# Minibinder design against a deoxynucleoside kinase from uncultured Duncaniella sp.

The binder covers a mostly helical face of this deoxynucleoside kinase, where tryptophan, methionine, leucine and alanine side chains form a nonpolar patch bordered by charged residues. The binder has 63 residues and meets this face with helix 2, helix 3 and the loop between them.

Target sequence: MAEYIIIEGPDGAGKSTLVKSILESHPGTVYGHFGKPESDEEAFGYWEKYAAFIKEHQDAKLVVLDRSWYSDMVYGPVMRGRIEMTDDHMEMLELLVKACGGGIIIYLTAKPDTLWSRCKHRGESYIDTRTTLVRIREKYEEVMKKPRYLPVIRTDTGVNW

Starting binder: MTKAEKIIEELEELEKEAKNPDGKRLFRLFAKIFKEYADKPKDVDEFLRAADNFIELFKDYAR

Predicted structure:
């Protein structure tokens, strides 16, 4: 049954580095990455994409999610002005993962100035102001307290990672 | 009764029969979420197919 590593965090937190490290260390790992819903119509029932993915890969050994429904719970309200993923959707998807091999959530974060500096160094991103990045970071702190069936490992990547 | 209402009743019955607490919660959540579909016109065939697939895959999880 598939075991999950769900990697979450604001822009600049170090997710790409962690994802790359896991994939290199565990060949054959299934990589999952979901885009954002592009309209209110697509956002309705967006949980179905995650549920279908979990069903499709139920026999995998290891699955790494490079962002997940938790990102939709953060970026939907802050960037798109809509609720794309409810607490009920989150709880149901967590139970589906638990029904497989279970999983963990690795929540990467850092101080706002560290995140902003990393985003500016990398060039243009979806987040175009420091104020918006701070709002995303604050929403992540709120959302990452909600998981019920999967443990959250919070890591400050502002120190040597 | 509509096909959607029939599936929601099936999920509620699976919740009652489940002995595993996580399974009971899962079927209750599915029923609640699928009620949103019954209230909004979306592709009814996609909705019914999704519901059947999840019921079939996960009914043994609750046992």
């Amino acid at each position: 049954m598939a075991e999950y590593i769900i990697i979450e965090g604001p822009d600049g937190a170090g997710k790409s580095t962690l994802v790359k490290s896991i994939l290199e260390s565990h060949p054959g790992t299934v990589y999952g990455h979901f885009g954002k819903p592009e309209s209110d119509e697509e956002a309705f029932g967006y949980w179905e994409k995650y549920a279908a993915f979990i069903k499709e890969h139920q026999d995998a050994k290891l699955v790494v999610l490079d962002r997940s429904w938790y990102s939709d719970m953060v970026y939907g309200p802050v960037m798109r002005g809509r609720i794309e993923m409810t607490d009920d959707h989150m709880e149901m998807l967590e139970l589906l993962v638990k029904a497989c091999g279970g999983g963990i959530i690795i929540y990467l974060t850092a101080k706002p100035d560290t995140l902003w500096s990393r985003c500016k160094h990398r060039g243009e991103s979806y987040i175009d102001t420091r104020t918006t990045l701070v709002r995303i970071r604050e929403k992540y702190e709120e959302v990452m307290k909600k998981p019920r069936y999967l443990p959250v490992i919070r890591t400050d990547t502002g120190v040597n990672w | 009764m509509t096909k959607a209402e029939k599936i929601i009743e099936e999920l509620e019955e699976l919740e009652k029969e489940a002995k595993n607490p996580d399974g009971k919660r899962l079927f209750r959540l599915f029923a609640k979420i699928f009620k949103e579909y019954a209230d909004k016109p979306k592709d009814v065939d996609e909705f019914l197919r999704a519901a059947d697939n999840f019921i079939e895959l996960f009914k043994d999880y609750a046992r």

All structures here are predictions, and the binding outcomes are computed from their interfaces rather than measured. Each design is made from, and compared with, the best one so far, called the reference.

## 1. I33L

Binder I33, in helix 2, rests against target W47, H89 and M92. With leucine there, predicted binding is weaker. L33 reaches the same three residues, while binder R25 stops packing against target E91. The site may prefer isoleucine's shape, though the contacts give no clear reason. I33 stays.

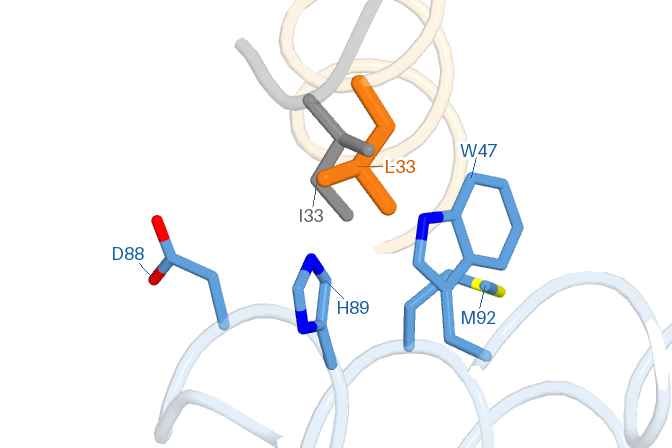
I33L beside target W47, D88, H89 and M92, with the old side chain gray, the new one orange and target residues blue. Throughout, dashed lines are the polar contacts of just the one model drawn; the description keeps to bonds found in a majority of the models.

## 2. N53D

Binder N53, in helix 3, only grazes target K55. Aspartate is predicted to be beneficial, and this design becomes the reference. D53 sits firmly against K55, plausibly drawn by the lysine's positive charge, although no salt bridge appears.

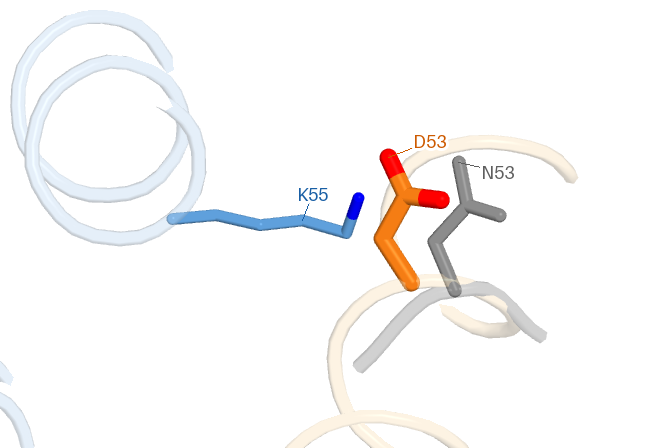
N53D beside target K55.

## 3. A50L and Y61F

In binder helix 3, A50 has no consistent target contact and Y61 lies on target A99. The pair strengthens predicted binding and is carried forward. L50 now reaches target W47 and E48, while F61 remains on A99. Added nonpolar contact at 50 is a likely contributor, but neither mutation is tested alone.

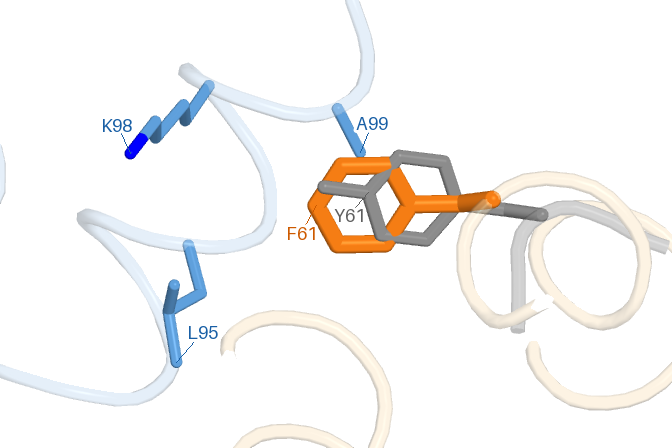
Y61F near target L95, K98 and A99.

## 4. K40L

Binder K40, in the loop, leans on target F44. Leucine is predicted to be deleterious, so lysine stays. L40 touches the same ring and gains no partner. Lysine may suit this edge position because it offers a hydrocarbon stem while its charged tip can remain in water.

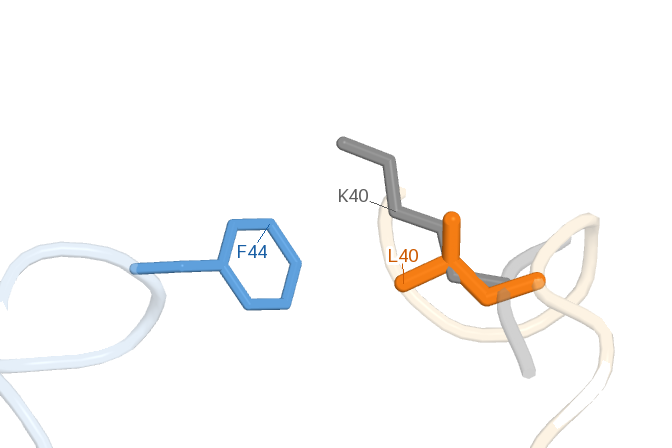
K40L beside target F44.

## 5. R25E and Y37E

In binder helix 2, R25 forms a salt bridge with target E91 and touches L95. Binder Y37 contacts target F44, W47 and E48, hydrogen bonding to the last. Predicted binding is stronger with the two glutamates, and both enter the reference.

E37 keeps the F44 contact and hydrogen bonds to target W47 and H89, while E25 still touches L95. Binder E25, E36 and E37 now lie near like charges on target E91, D88 and E48, respectively. The new hydrogen bonds may outweigh this repulsion, but the two mutations' effects cannot be separated.

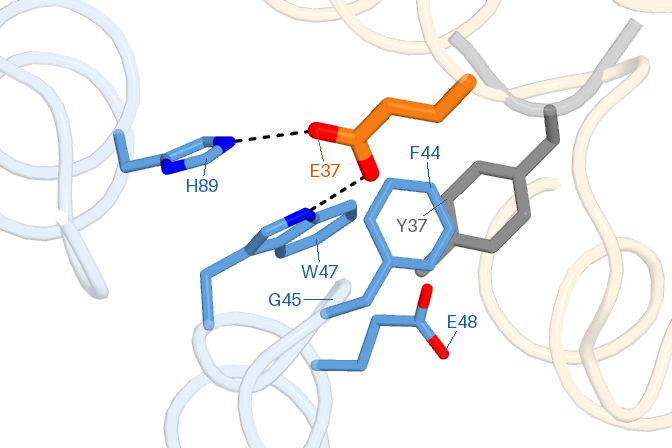
Y37E among target F44, G45, W47, E48 and H89.

## 6. E25I and L29V

Binder E25 lies by target E91 and L95, and one helical turn away, L29 covers target D88, E91 and M92. Predicted binding is much weaker, and the reference stands. I25 removes a like-charge pairing and touches target L95 and Y149, while V29 keeps all three partners, so the contacts do not explain the drop. Valine may fill the space less well, and two β-branched residues may strain the helix.

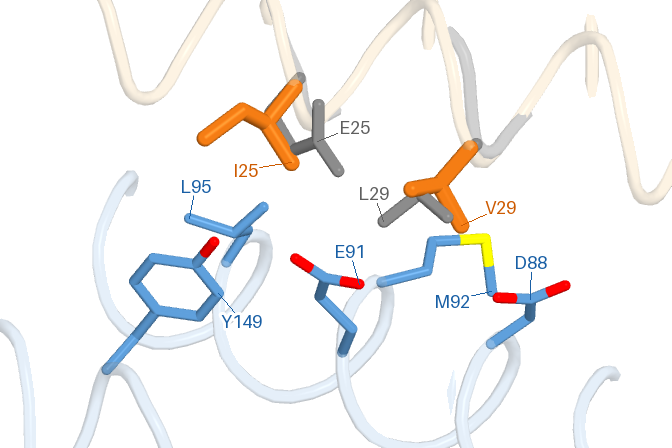
E25I and L29V facing target D88, E91, M92, L95 and Y149.

## 7. K42L and F47Q

Binder loop residue K42 touches target F44, and binder F47, in helix 3, lies against target W47 and E48. The combination is predicted to be deleterious and is dropped. L42 stays on F44, Q47 hydrogen bonds to E48 but leaves the tryptophan, and binder F30 gains target L96. Lost nonpolar packing or the lost lysine charge near this acidic region could be responsible.

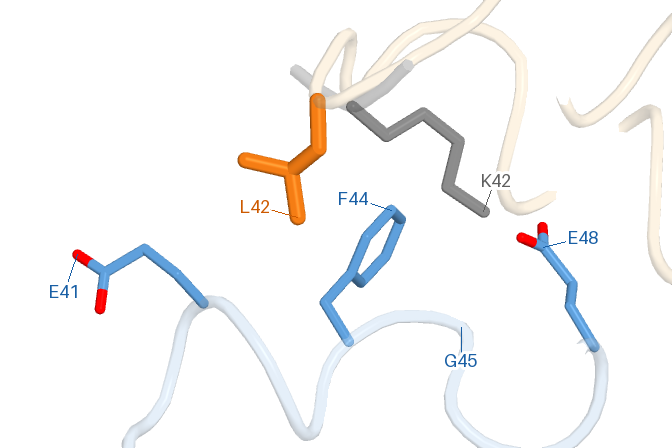
K42L near target E41, F44, G45 and E48.

## 8. L26Y

Binder L26, in helix 2, sits on the target's nonpolar M92, L95 and L96. Tyrosine weakens predicted binding, so the reference keeps leucine. Y26 has the same partners, and binder F58 picks up target L95. The larger ring may be crowded in this background, with binder F54 and F58 on the same patch.

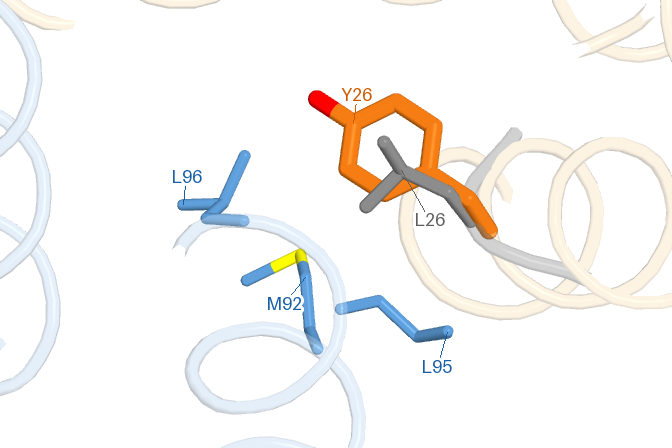
L26Y against target M92, L95 and L96.

## 9. F47L and L50F

Binder F47 and L50 both touch target W47 and E48, and L50 also reaches A51. Swapping the two side chains gives weaker predicted binding, and neither is kept. Both leave E48, with F50 lying on target W47, A51 and A52. Binder F61 gains target K98, but binder E37 loses its F44 contact and both hydrogen bonds, which may account for the result.

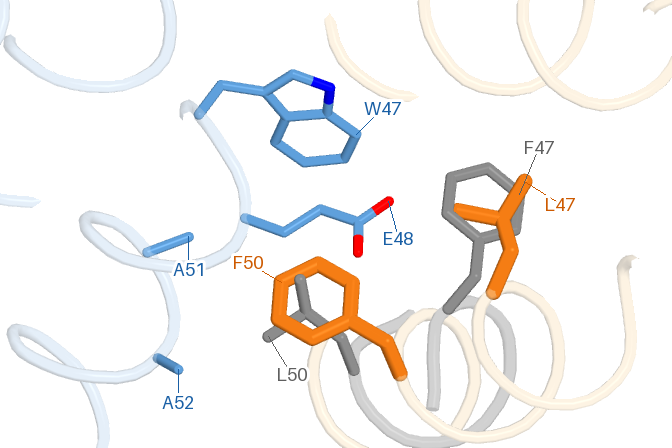
F47L and L50F beside target W47, E48, A51 and A52.

## 10. E25R, L29I and F30A

In binder helix 2, E25 lies by target E91 and L95, L29 on D88, E91 and M92, and F30 on W47 and M92. The trio is predicted to be deleterious, leaving the reference unchanged. R25 restores the E91 salt bridge but approaches the positive target R148. I29 keeps its partners, whereas A30 scarcely reaches M92. A gap left by the phenyl ring is one plausible cause.

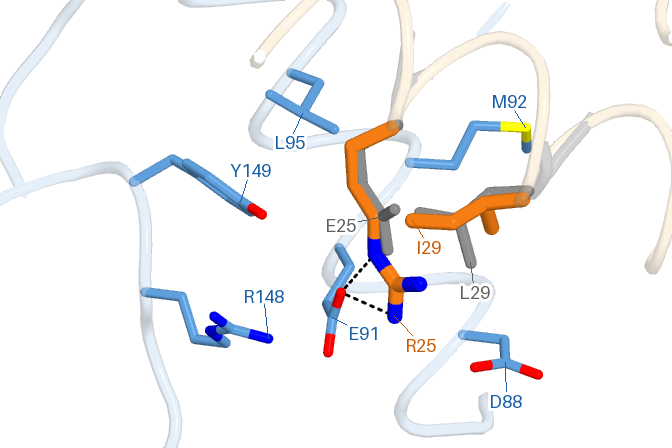
E25R and L29I facing target D88, E91, M92, L95, R148 and Y149.

## 11. F54L

Binder F54, in helix 3, contacts target A51, K55 and L96. Predicted binding is stronger with leucine, which is adopted. L54 only brushes A51 and K55, and binder F30 and L50 both lose target W47. These losses do not explain the gain, though a smaller side chain might let the helices settle more comfortably.

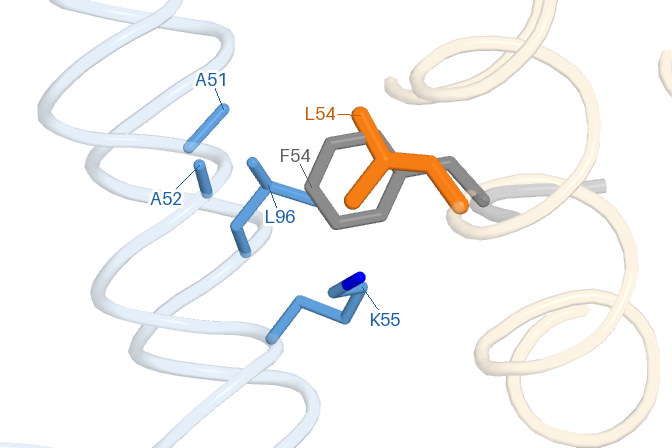
F54L near target A51, A52, K55 and L96.

## 12. K32Y, I33V and F61D

Binder K32 forms a salt bridge with target D88, I33 contacts W47, D88, H89 and M92, and F61 covers K98 and A99. Together the mutations weaken predicted binding, and none is retained. Y32 touches D88 without a salt bridge, V33 loses D88, and D61 hardly meets A99. Binder L50 regains target W47 and E36 no longer sits near D88, apparently too little to compensate.

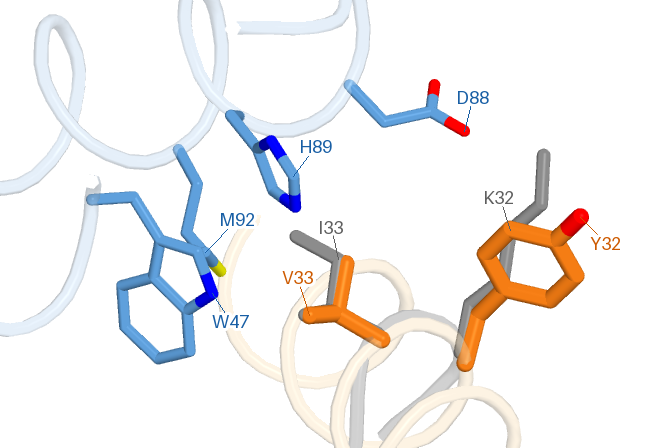
K32Y and I33V beside target W47, D88, H89 and M92.

## 13. E13D, L26Y and F58T

Binder E13, in helix 1, makes no lasting target contact. Binder L26 touches target L95 and L96, and F58 touches L96, A99 and C100. This set is predicted to be beneficial and becomes the reference.

D13 stays off the interface, Y26 adds target M92, and T58 keeps only A99. Binder L54 settles onto target A51 and L96, and F61 gains L95. Since L26Y alone lowers predicted binding in design 8, the smaller residues now at 54 and 58 may make room for the ring, although no design isolates this.

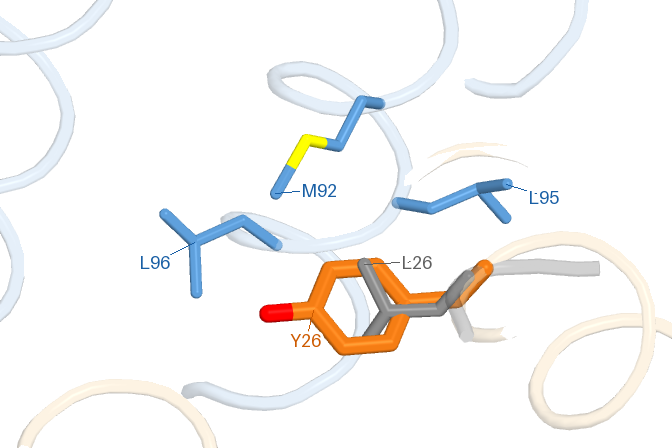
L26Y against target M92, L95 and L96.

## 14. L29V and F47I

Binder L29 spans target D88, E91 and M92, while binder F47 touches E48. Predicted binding is weaker, so both original residues remain. I47 keeps E48, but V29 loses E91, even as binder E25 packs against E91 and D22 reaches target Y149. As in design 6, valine may be too short, though again it is not tested alone.

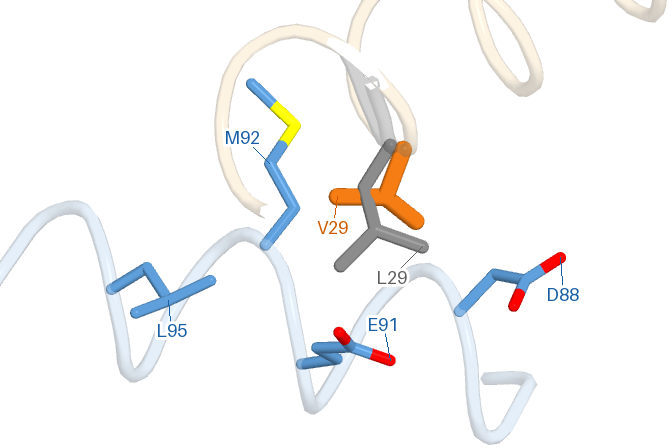
L29V facing target D88, E91, M92 and L95.

## 15. D22W

Binder D22, in helix 2, touches target L95 and forms a salt bridge with K98. Tryptophan is predicted to be deleterious and is not kept. W22 contacts both residues and adds target Y149, but the extra packing probably cannot replace the charge pair.

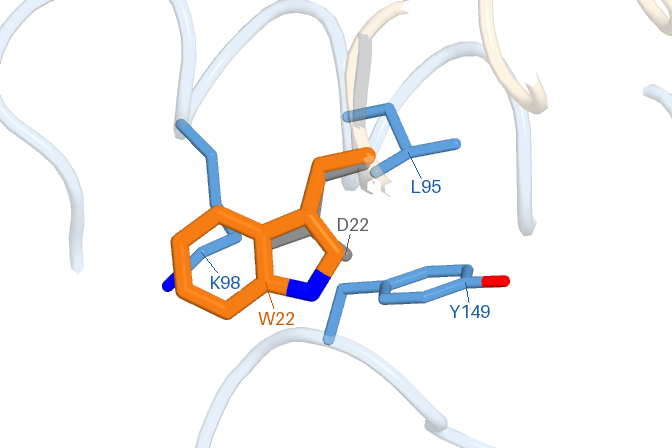
D22W near target L95, K98 and Y149.

## 16. F47L

Binder F47 rests on target E48. Leucine is predicted to be neutral, and the reference is unchanged. L47 adds target W47, and binder D22 and L57 reach target Y149 and M1. Binder E36 moves away from target D88, while E37 loses its F44 contact and W47 hydrogen bond. Gains and losses may cancel. This hints that L50F is the costlier mutation in design 9, although the backgrounds differ.

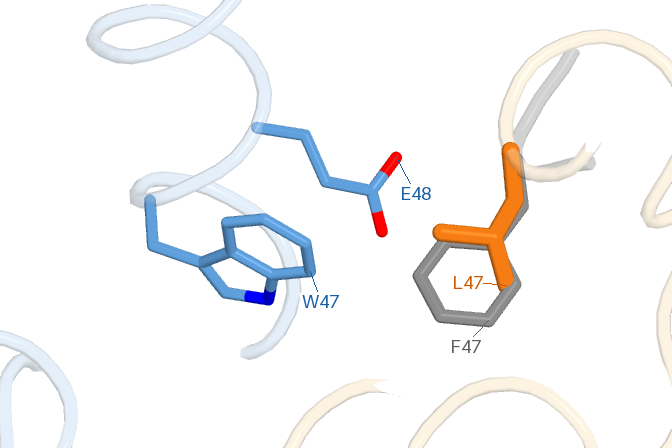
F47L beside target W47 and E48.

## What the target wants from a binder

Design 13 is the best overall, with a confidently modelled interface and much stronger predicted binding than the start. It carries E13D, R25E, L26Y, Y37E, A50L, N53D, F54L, F58T and Y61F.

Final binder: MTKAEKIIEELEDLEKEAKNPDGKEYFRLFAKIFKEEADKPKDVDEFLRLADDLIELTKDFAR

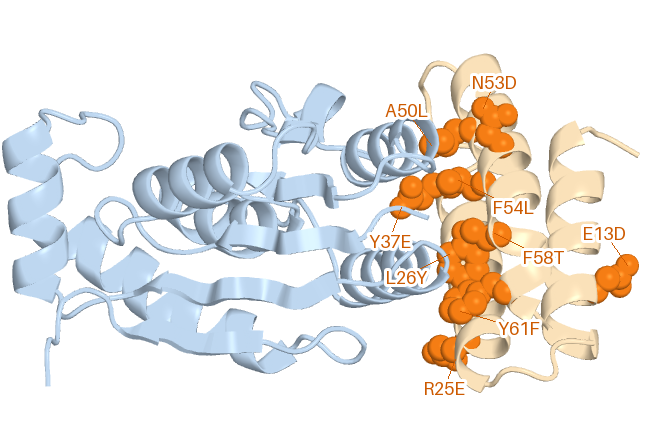
The final complex, with the target pale blue, the binder pale orange and side chains that differ from the start as orange spheres.

The predictions favor a nonpolar center with well-matched shapes. Binder Y26, L29, F30 and I33 cover target M92 and its neighbors, while L50, L54 and F61 extend the cover to target A51, A52, L95, L96 and A99. Leucine is preferred to phenylalanine at 54, and tyrosine at 26 is favored only in the design with smaller residues at 54 and 58. Binder position 47 accepts phenylalanine or leucine.

Around the rim, they favor polar partners: binder D22 for target K98, D53 for K55, K32 for D88, and E37 for hydrogen bonds to W47 and H89. The evidence for K32 and E37 comes from combined mutations.

The predictions argue against trading binder D22 or K40 for nonpolar residues, and against leucine at 33. Designs that shrink binder 29, 30 or 33, or put aspartate at 61, also fare worse, though always alongside other mutations. Added bulk does not reliably strengthen predicted binding on this surface.